# Reading a nanobody interface with YaaA

A tyrosine stands out from a strand of the target, the S4 domain-containing protein YaaA from Bacilli, at a site it shares with aliphatic side chains, prolines, glycines and lysines. The binder is a nanobody. Every complex described here is a computed model, and every binding outcome is a prediction drawn from such models, not a measurement.

Target sequence: MADTVKINSEYVTLGQFLQMVDVVSTGGMAKAFLSEHPIYINGEQDNRRGRKLRNGDIVLIPGKGKLKIEQD

Starting nanobody: QVQLQESGGGLVQAGGSLRLSCAASGFLSGILMTGWYRQAPGKEREFVAAIYDDGETDYADSVKGRFTISRDNAKNTVYLQMNSLKPEDTAVYYCAAIRMYGGRPYEYWGQGTQVTVSS

Predicted starting complex, target first:
């Protein structure tokens, strides 16, 4: 179902991920979003735009819900 | 709005086992994750284990293979089975939940239960 996001690399950054899932349109908007909204990765809050997301990571995003990363 | 009550802590010898319980009450719709965290004196609180709304689980590396998180939906209770306990597992253990409501995450915390592992 729609709660899995596939990546074709070892990782994507949180900023890139927010664009991939259409939460924001640009990197600047990702910075603004992350300054105002808590993100949880594998049960821990982590709002760093450069945080690397890898196969198996589970991300909780305000407005979007729970998403799981899967590497092709 | 969500109330969490931990139980099951105590004193146990190294190599022993304990099962912690976290009973949830209140407005439980929208809980995406329930997890266990721990804090030893003088240290920052650290993640231990989580169970998600779809049943998927995650564990800190330090507890993998020794601890198991599970859920009984009929009782609105999450359990942490702790086996092969070590003195370094000594801490106050907190249950926490992340509820998504109106598109926003909210954290709810229990008061904690003491686990002491003697060598």
């Amino acid at each position: 179902m729609a709660d899995t996001v596939k990546i074709n690399s070892e990782y994507v950054t949180l900023g890139q991920f927010l664009q991939m899932v259409d939460v924001v349109s640009t990197g600047g908007m990702a910075k603004a979003f992350l300054s105002e909204h808590p993100i949880y990765i594998n049960g821990e809050q982590d709002n760093r735009r450069g945080r690397k997301l890898r196969n198996g990571d589970i991300v909780l995003i305000p407005g979007k819900g729970k998403l799981k990363i899967e590497q092709d | 709005q969500v109330q969490l009550q931990e139980s099951g802590g105590g004193l146990v010898q190294a190599g022993g086992s304990l099962r912690l319980s976290c009973a949830a009450s209140g407005f439980l719709s929208g809980i995406l994750m329930t997890g266990w965290y721990r804090q030893a004196p003088g240290k920052e609180r650290e993640f231990v284990a989580a169970i998600y709304d779809d049943g998927e689980t995650d564990y800190a590396d330090s507890v993998k293979g020794r601890f198991t998180i599970s859920r009984d939906n009929a009782k609105n209770t999450v359990y942490l089975q702790m086996n092969s306990l070590k003195p370094e597992d000594t801490a106050v253990y907190y249950c926490a939940a992340i509820r998504m409501y109106g598109g926003r995450p909210y954290e709810y915390w229990g008061q904690g239960t003491q686990v002491t592992v003697s060598s």

Numbering runs sequentially along each chain and follows no antibody scheme. All edits are in the binder, whose variable loops are CDR1, CDR2 and CDR3, and each mutant is built on and compared with the best design so far.

## 1. G to L at position 103

In CDR3, G103 makes a backbone hydrogen bond with target G63. Does leucine weaken or strengthen the predicted grip?

Result: It strengthens it greatly, and the edit is kept. L103 trades that bond for packing against target H37 and P62, probably covering surface that glycine cannot. Contacts also shift elsewhere: binder Y52, for example, gains target L60 and loses a hydrogen bond to target G43.

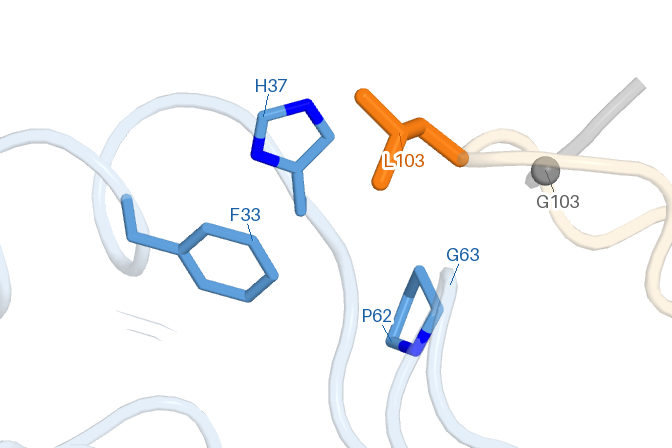
G to L at position 103 near target F33, H37, P62 and G63, with the old binder laid onto the new pose, the old residue gray, the new orange and the target's blue. Here and below, any dashes link polar atoms that lie close in one sampled model; the text goes by what most predictions agree on, which may be fewer bonds.

## 2. Y to D at position 52

Y52 in CDR2 lies against target I58, L60 and K66. How would aspartate change the interaction?

Result: It would weaken it sharply, the model predicts, so Y52 stays. The mutant cannot be placed reliably, but a short, charged side chain is plausibly a poor cover for this largely nonpolar patch.

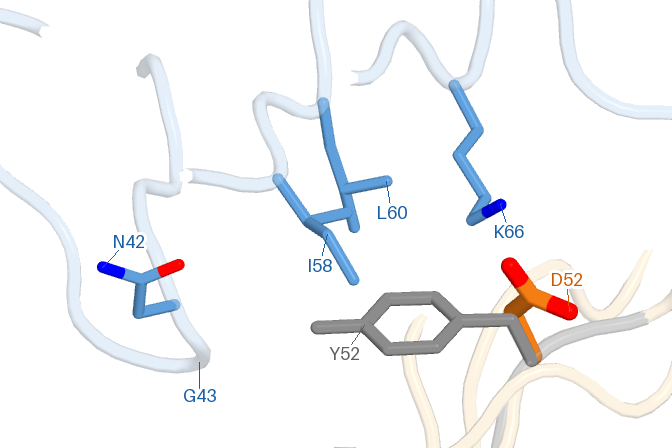
Y to D at position 52, overlaid on the earlier pose beside target N42, G43, I58, L60 and K66.

## 3. E to D at position 56

E56 in CDR2 touches target I58 and forms salt bridges with target K66 and K68. Is the aspartate mutant a stronger or weaker binder?

Result: Stronger, by prediction, and it is carried forward. D56 pairs with target K66, while binder D58 gains contact with target N42. The shorter acid may let the loop settle better, though the contacts alone do not explain the gain.

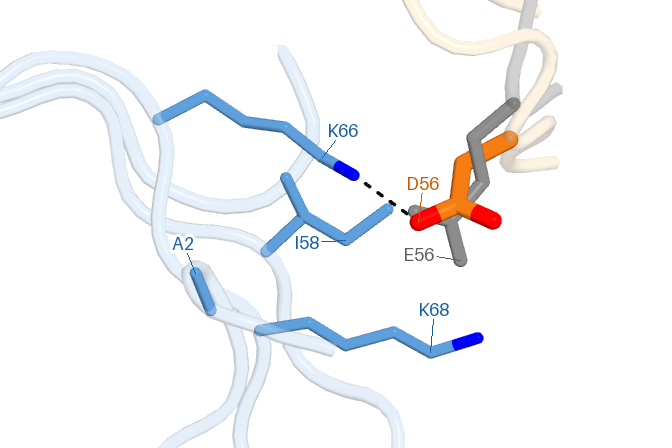
E to D at position 56, with target A2, I58, K66 and K68.

## 4. D to A at position 54, L to H at position 103

D54 in CDR2 forms a salt bridge with target K66, close to the like charge of target D3. L103 rests on target H37 and P62. Does this mutant gain or lose affinity?

Result: It loses much of its predicted affinity, and neither edit is kept. No dependable pose emerges. Removing the acid or making position 103 more polar could each be responsible.

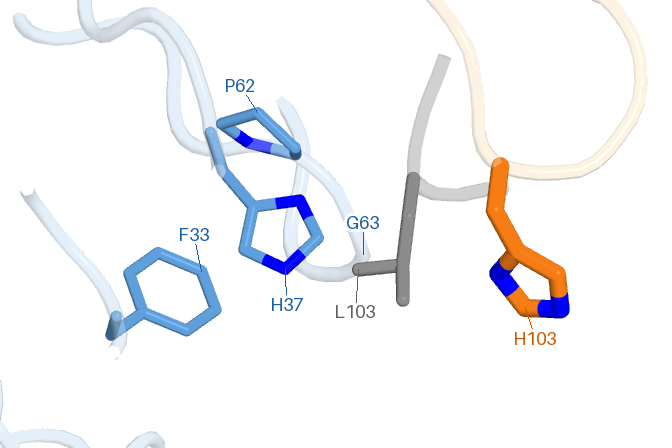
L to H at position 103, overlaid on the earlier pose beside target F33, H37, P62 and G63.

## 5. L to V at position 32, D to N at position 58

L32 in CDR1 touches target G65, and D58 in CDR2 touches target N42. Do these edits improve complementarity?

Result: Yes, predicted binding improves, and both are kept. V32 meets target L60, N58 hydrogen-bonds to target N42, and binder M33 picks up target G43. Either the nonpolar packing or the amide's bond could account for it.

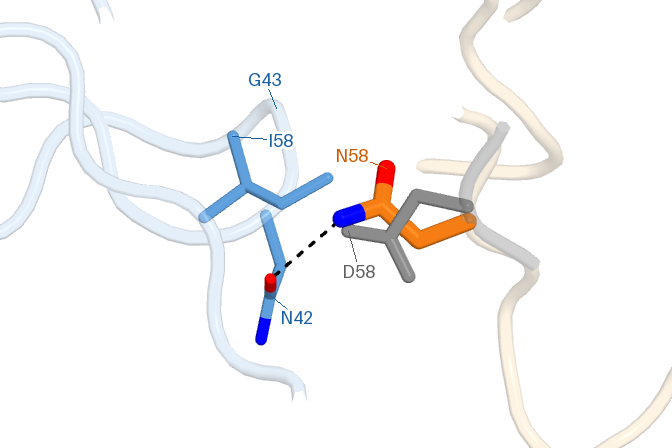
D to N at position 58, with target N42, G43 and I58.

## 6. M to G at position 33

M33 in CDR1 lies across target G43 and L60. Does glycine weaken or strengthen the grip?

Result: It weakens the modelled grip, so M33 stays. G33 makes no lasting contact with the target, and probably leaves a gap where the side chain sat.

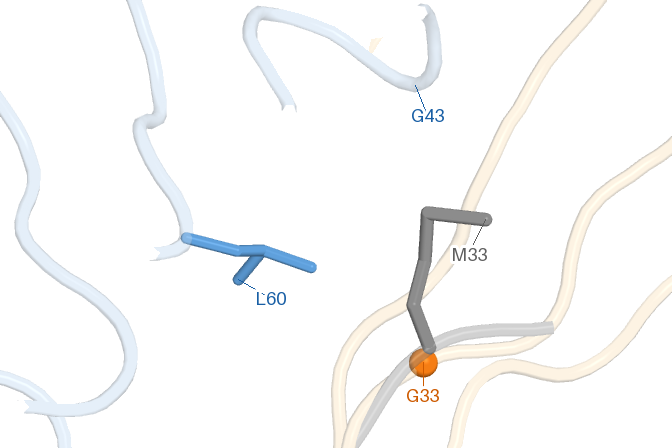
M to G at position 33, with target G43 and L60.

## 7. D to I at position 54, T to K at position 57

D54 pairs with target K66, while T57, also in CDR2, only grazes target I58. How would these edits change the interaction?

Result: They are predicted to weaken it greatly and are dropped. I54 still touches target K66 but offers no countercharge, K57 finds no stable partner, and binder L103 loses target H37. The missing salt bridge is a likely cause, though added positive charge near the target's lysines may contribute.

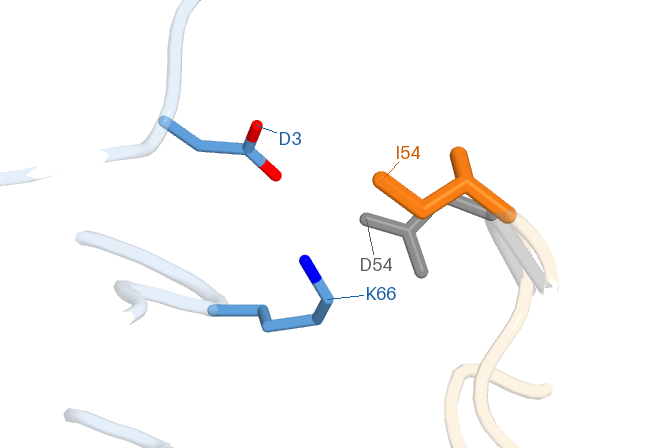
D to I at position 54, with target D3 and K66.

## 8. D to T at position 56, T to N at position 57

In the current model, D56 touches target I58 and forms salt bridges with target K66 and K68, while T57 brushes target I58. Is this mutant a stronger or weaker binder?

Result: Weaker, as computed, and it is set aside. Both new residues merely skim the target. Binder N58 loses its hydrogen bond to target N42, and binder I98 leaves target L60. Losing the acid probably matters, but the edits are not tested separately.

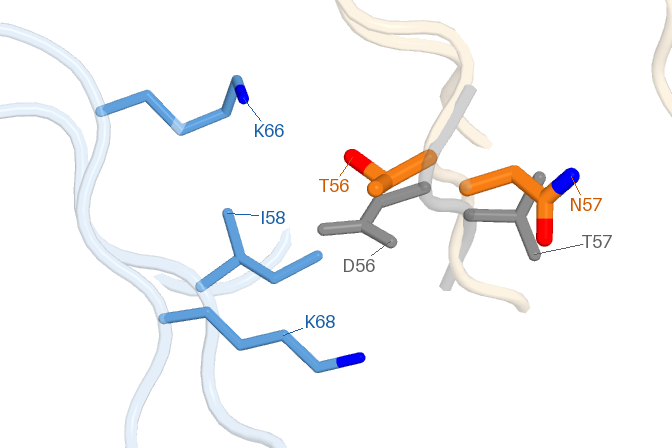
D to T at position 56 and T to N at position 57, with target I58, K66 and K68.

## 9. M to L at position 33, P to T at position 105

M33 contacts target G43 and L60, and P105 in CDR3 sits against target P38 and Y40. Does the mutant gain or lose affinity?

Result: Neither; predicted affinity is conserved, and the best design so far stands. L33 retains target L60, and T105 retains the proline's partners. Both replacements seem to preserve enough packing.

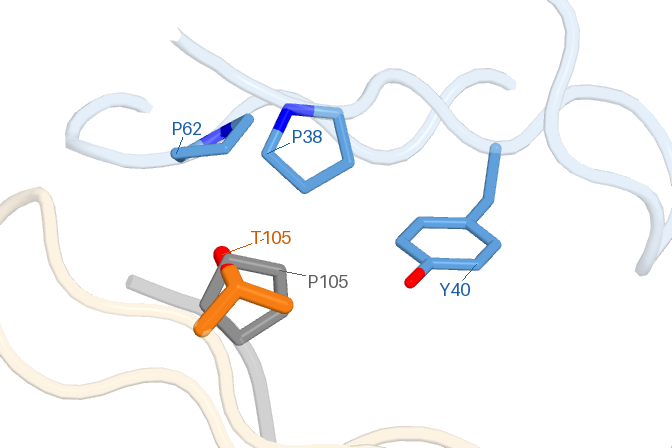
P to T at position 105, with target P38, Y40 and P62.

## 10. M to E at position 100, L to Y at position 103

M100 in CDR3 nestles against target L60, I61 and P62. L103 touches target H37 and makes a backbone hydrogen bond with it. Do these edits improve the fit?

Result: No, predicted binding worsens, and neither is kept. E100 hydrogen-bonds to the backbone of target G63, which Y103 also touches. Binder G102 loses its own bond to that glycine, and binder I98 loses target L60. A charge may be a poor exchange for methionine's nonpolar packing, though this mutant alone cannot assign the loss.

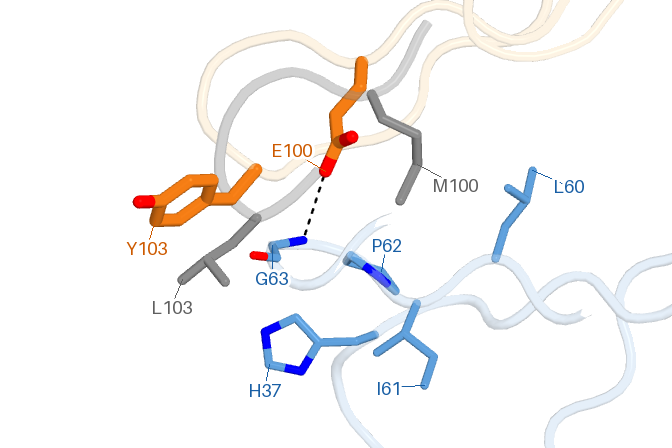
M to E at position 100 and L to Y at position 103, with target H37, L60, I61, P62 and G63.

## 11. E to Y at position 107

E107 in CDR3 leans on target Y40 and hydrogen-bonds to it. Does tyrosine loosen or tighten the grip?

Result: It loosens the predicted grip severely, so E107 stays. Y107 still touches target Y40 but bonds to the backbone of target G43 instead, and binder M33 loses that glycine. A carboxylate appears the better partner for the target's tyrosine hydroxyl.

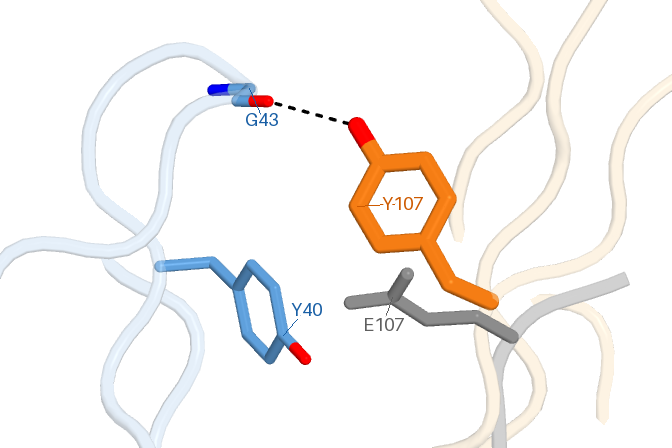
E to Y at position 107, with target Y40 and G43.

## 12. Y to W at position 52

Y52 covers target I58, L60 and K66, and here hydrogen-bonds to the backbone of target G43. How would tryptophan change the interaction?

Result: It would be expected to weaken it greatly, so Y52 stays. W52 loses the bond and target L60. Binder V32 also leaves target L60, and binder F47, in the framework, leaves target G43 and E44. New contacts, including a salt bridge from binder R45 to target E44, do not compensate. The larger ring probably shifts how the nanobody sits.

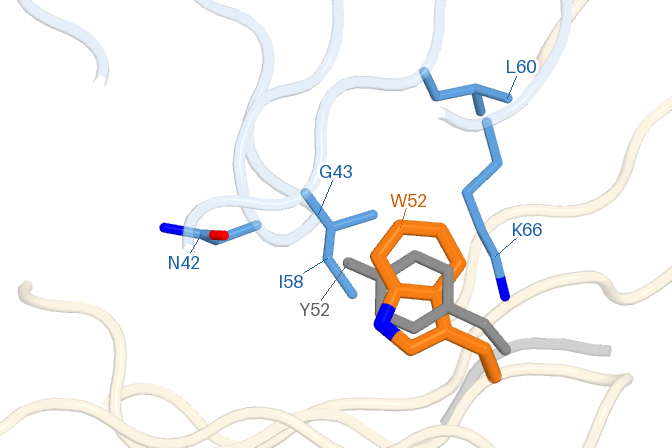
Y to W at position 52, with target N42, G43, I58, L60 and K66.

## 13. L to Y at position 103

L103 meets target H37 through packing and a backbone hydrogen bond. With tyrosine as the only edit, is the mutant stronger or weaker?

Result: Neither; it is predicted to be about on par, and L103 stays. Y103 lies on target P62 and G63, apparently an even trade. This points to glutamate at position 100 as the likely liability in mutant 10.

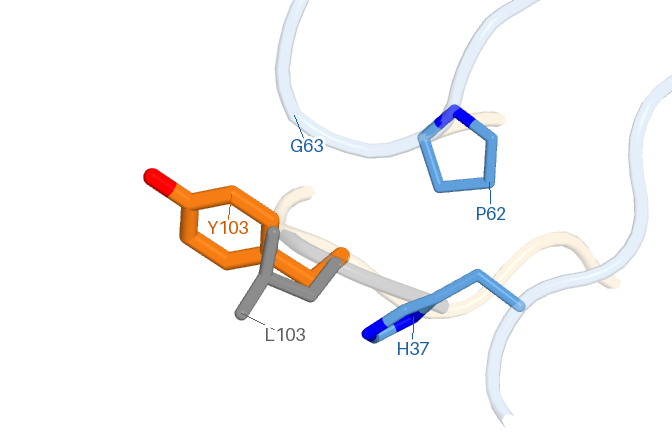
L to Y at position 103, with target H37, P62 and G63.

## 14. N to M at position 58, P to V at position 105

N58 hydrogen-bonds to target N42, and P105 touches target P38 and Y40. Does this mutant gain or lose affinity?

Result: It gains predicted affinity, and both edits are carried forward. M58 gives up the bond but spans target N42 and I58, while V105 adds target P62 to the proline's partners. Broader nonpolar contact is a plausible reason, with neither edit isolated.

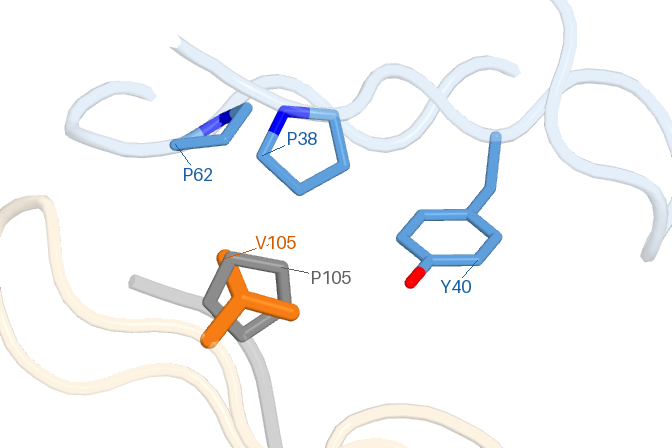
P to V at position 105, with target P38, Y40 and P62.

## 15. D to K at position 54, D to Q at position 56

D54 and D56 each form a salt bridge with target K66. Do these edits improve complementarity?

Result: No, predicted binding is far worse, and the aspartates stay. The pose is too uncertain to read, but replacing the acids with a positive and a neutral residue probably turns attraction to target K66 into repulsion.

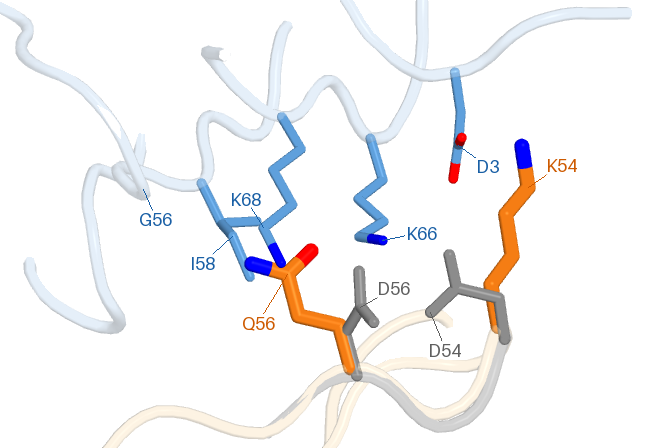
D to K at position 54 and D to Q at position 56, overlaid on the earlier pose beside target D3, G56, I58, K66 and K68.

## 16. G to H at position 102

G102 in CDR3 shares a backbone hydrogen bond with target G63. Does histidine weaken or strengthen the grip?

Result: Neither; the modelled grip is essentially unchanged, and G102 stays. H102 makes the same bond, which needs no side chain.

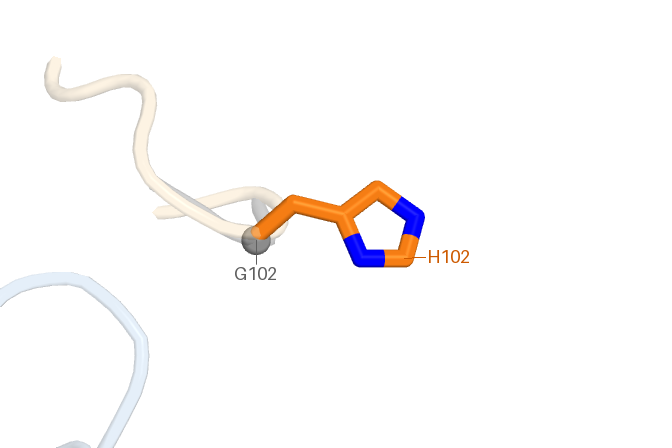
G to H at position 102, with no target residue near enough to draw.

## 17. G to V at position 102

G102 again starts with its backbone bonded to target G63. How would a branched valine change the interaction?

Result: It likely wouldn't, according to the model, and the edit is not adopted. The bond persists, suggesting that the side chain here has little to do with the target.

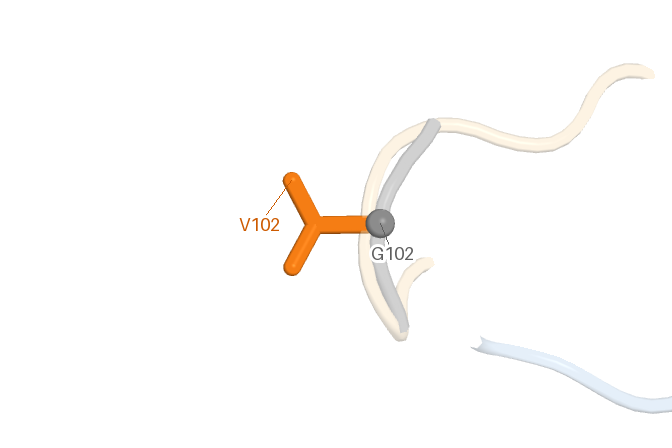
G to V at position 102, with no target residue close enough to show.

## 18. I to L at position 98

I98 in CDR3 touches target Y40 and L60. Is the leucine mutant a stronger or weaker binder?

Result: Neither; predicted binding is about level, and I98 stays. L98 holds target Y40 but not L60, so a similar aliphatic group against the ring may suffice.

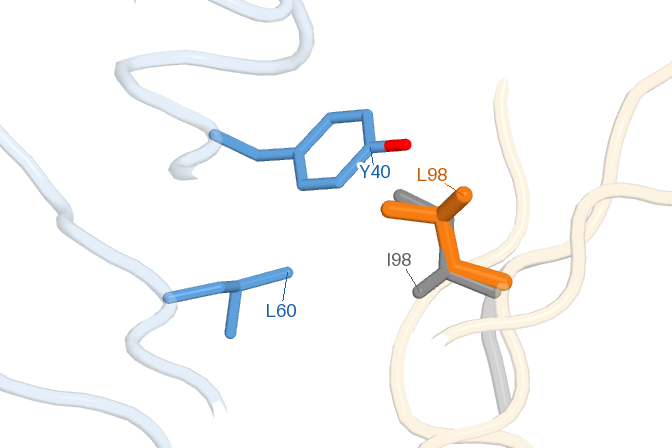
I to L at position 98, with target Y40 and L60.

## 19. M to T at position 58

M58 reaches target N42 and I58. Does the threonine mutant gain or lose affinity?

Result: Neither; computed affinity is conserved, and M58 stays. T58 touches only target N42. The reach to target I58 thus seems dispensable, hinting without proof that V105 matters more in mutant 14.

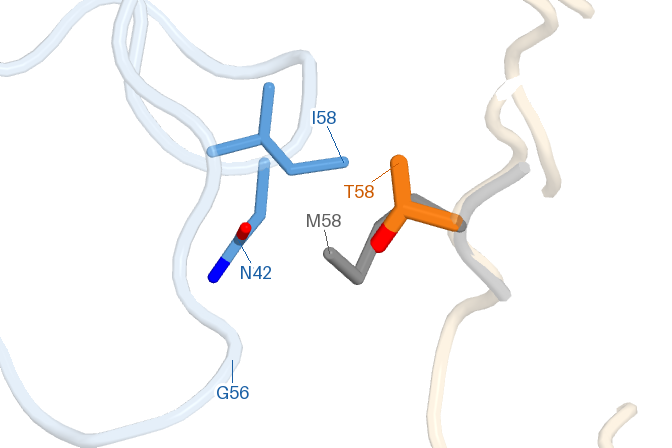
M to T at position 58, with target N42, G56 and I58.

## The best design and what the target wants

Mutant 14 is the best overall and is predicted to bind far better than the start, with a confidently modelled interface. It differs from the starting nanobody by V32, D56, M58, L103 and V105.

Final sequence: QVQLQESGGGLVQAGGSLRLSCAASGFLSGIVMTGWYRQAPGKEREFVAAIYDDGDTMYADSVKGRFTISRDNAKNTVYLQMNSLKPEDTAVYYCAAIRMYGLRVYEYWGQGTQVTVSS

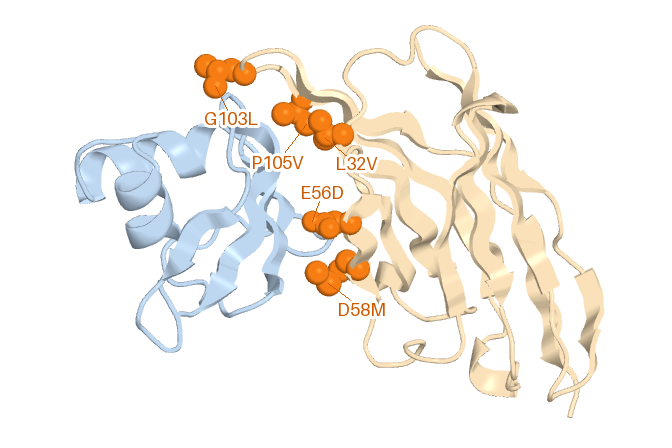
The whole final complex, with the target pale blue, the binder pale orange and side chains that differ from the start as orange spheres.

In CDR2, the predictions favor tyrosine at position 52 over target I58, L60 and K66, and aspartates at positions 54 and 56 beside target K66. In CDR3, they favor glutamate at 107 against target Y40, leucine or tyrosine at 103 near target P62, and nonpolar side chains at 98, 100 and 105 along target P38, Y40, L60 and P62. Binder V32 and a methionine or leucine at 33 cover target L60, while binder Y37 and F47, never varied, meet the surface around target G43.

Binder position 102 tolerates different side chains, and threonine serves about as well as methionine at 58. The predictions argue against glycine at 33 or 103, aspartate or tryptophan at 52, and tyrosine at 107. Less directly, through paired edits, they also argue against an acid at 100 and against removing the negative charges that face target K66.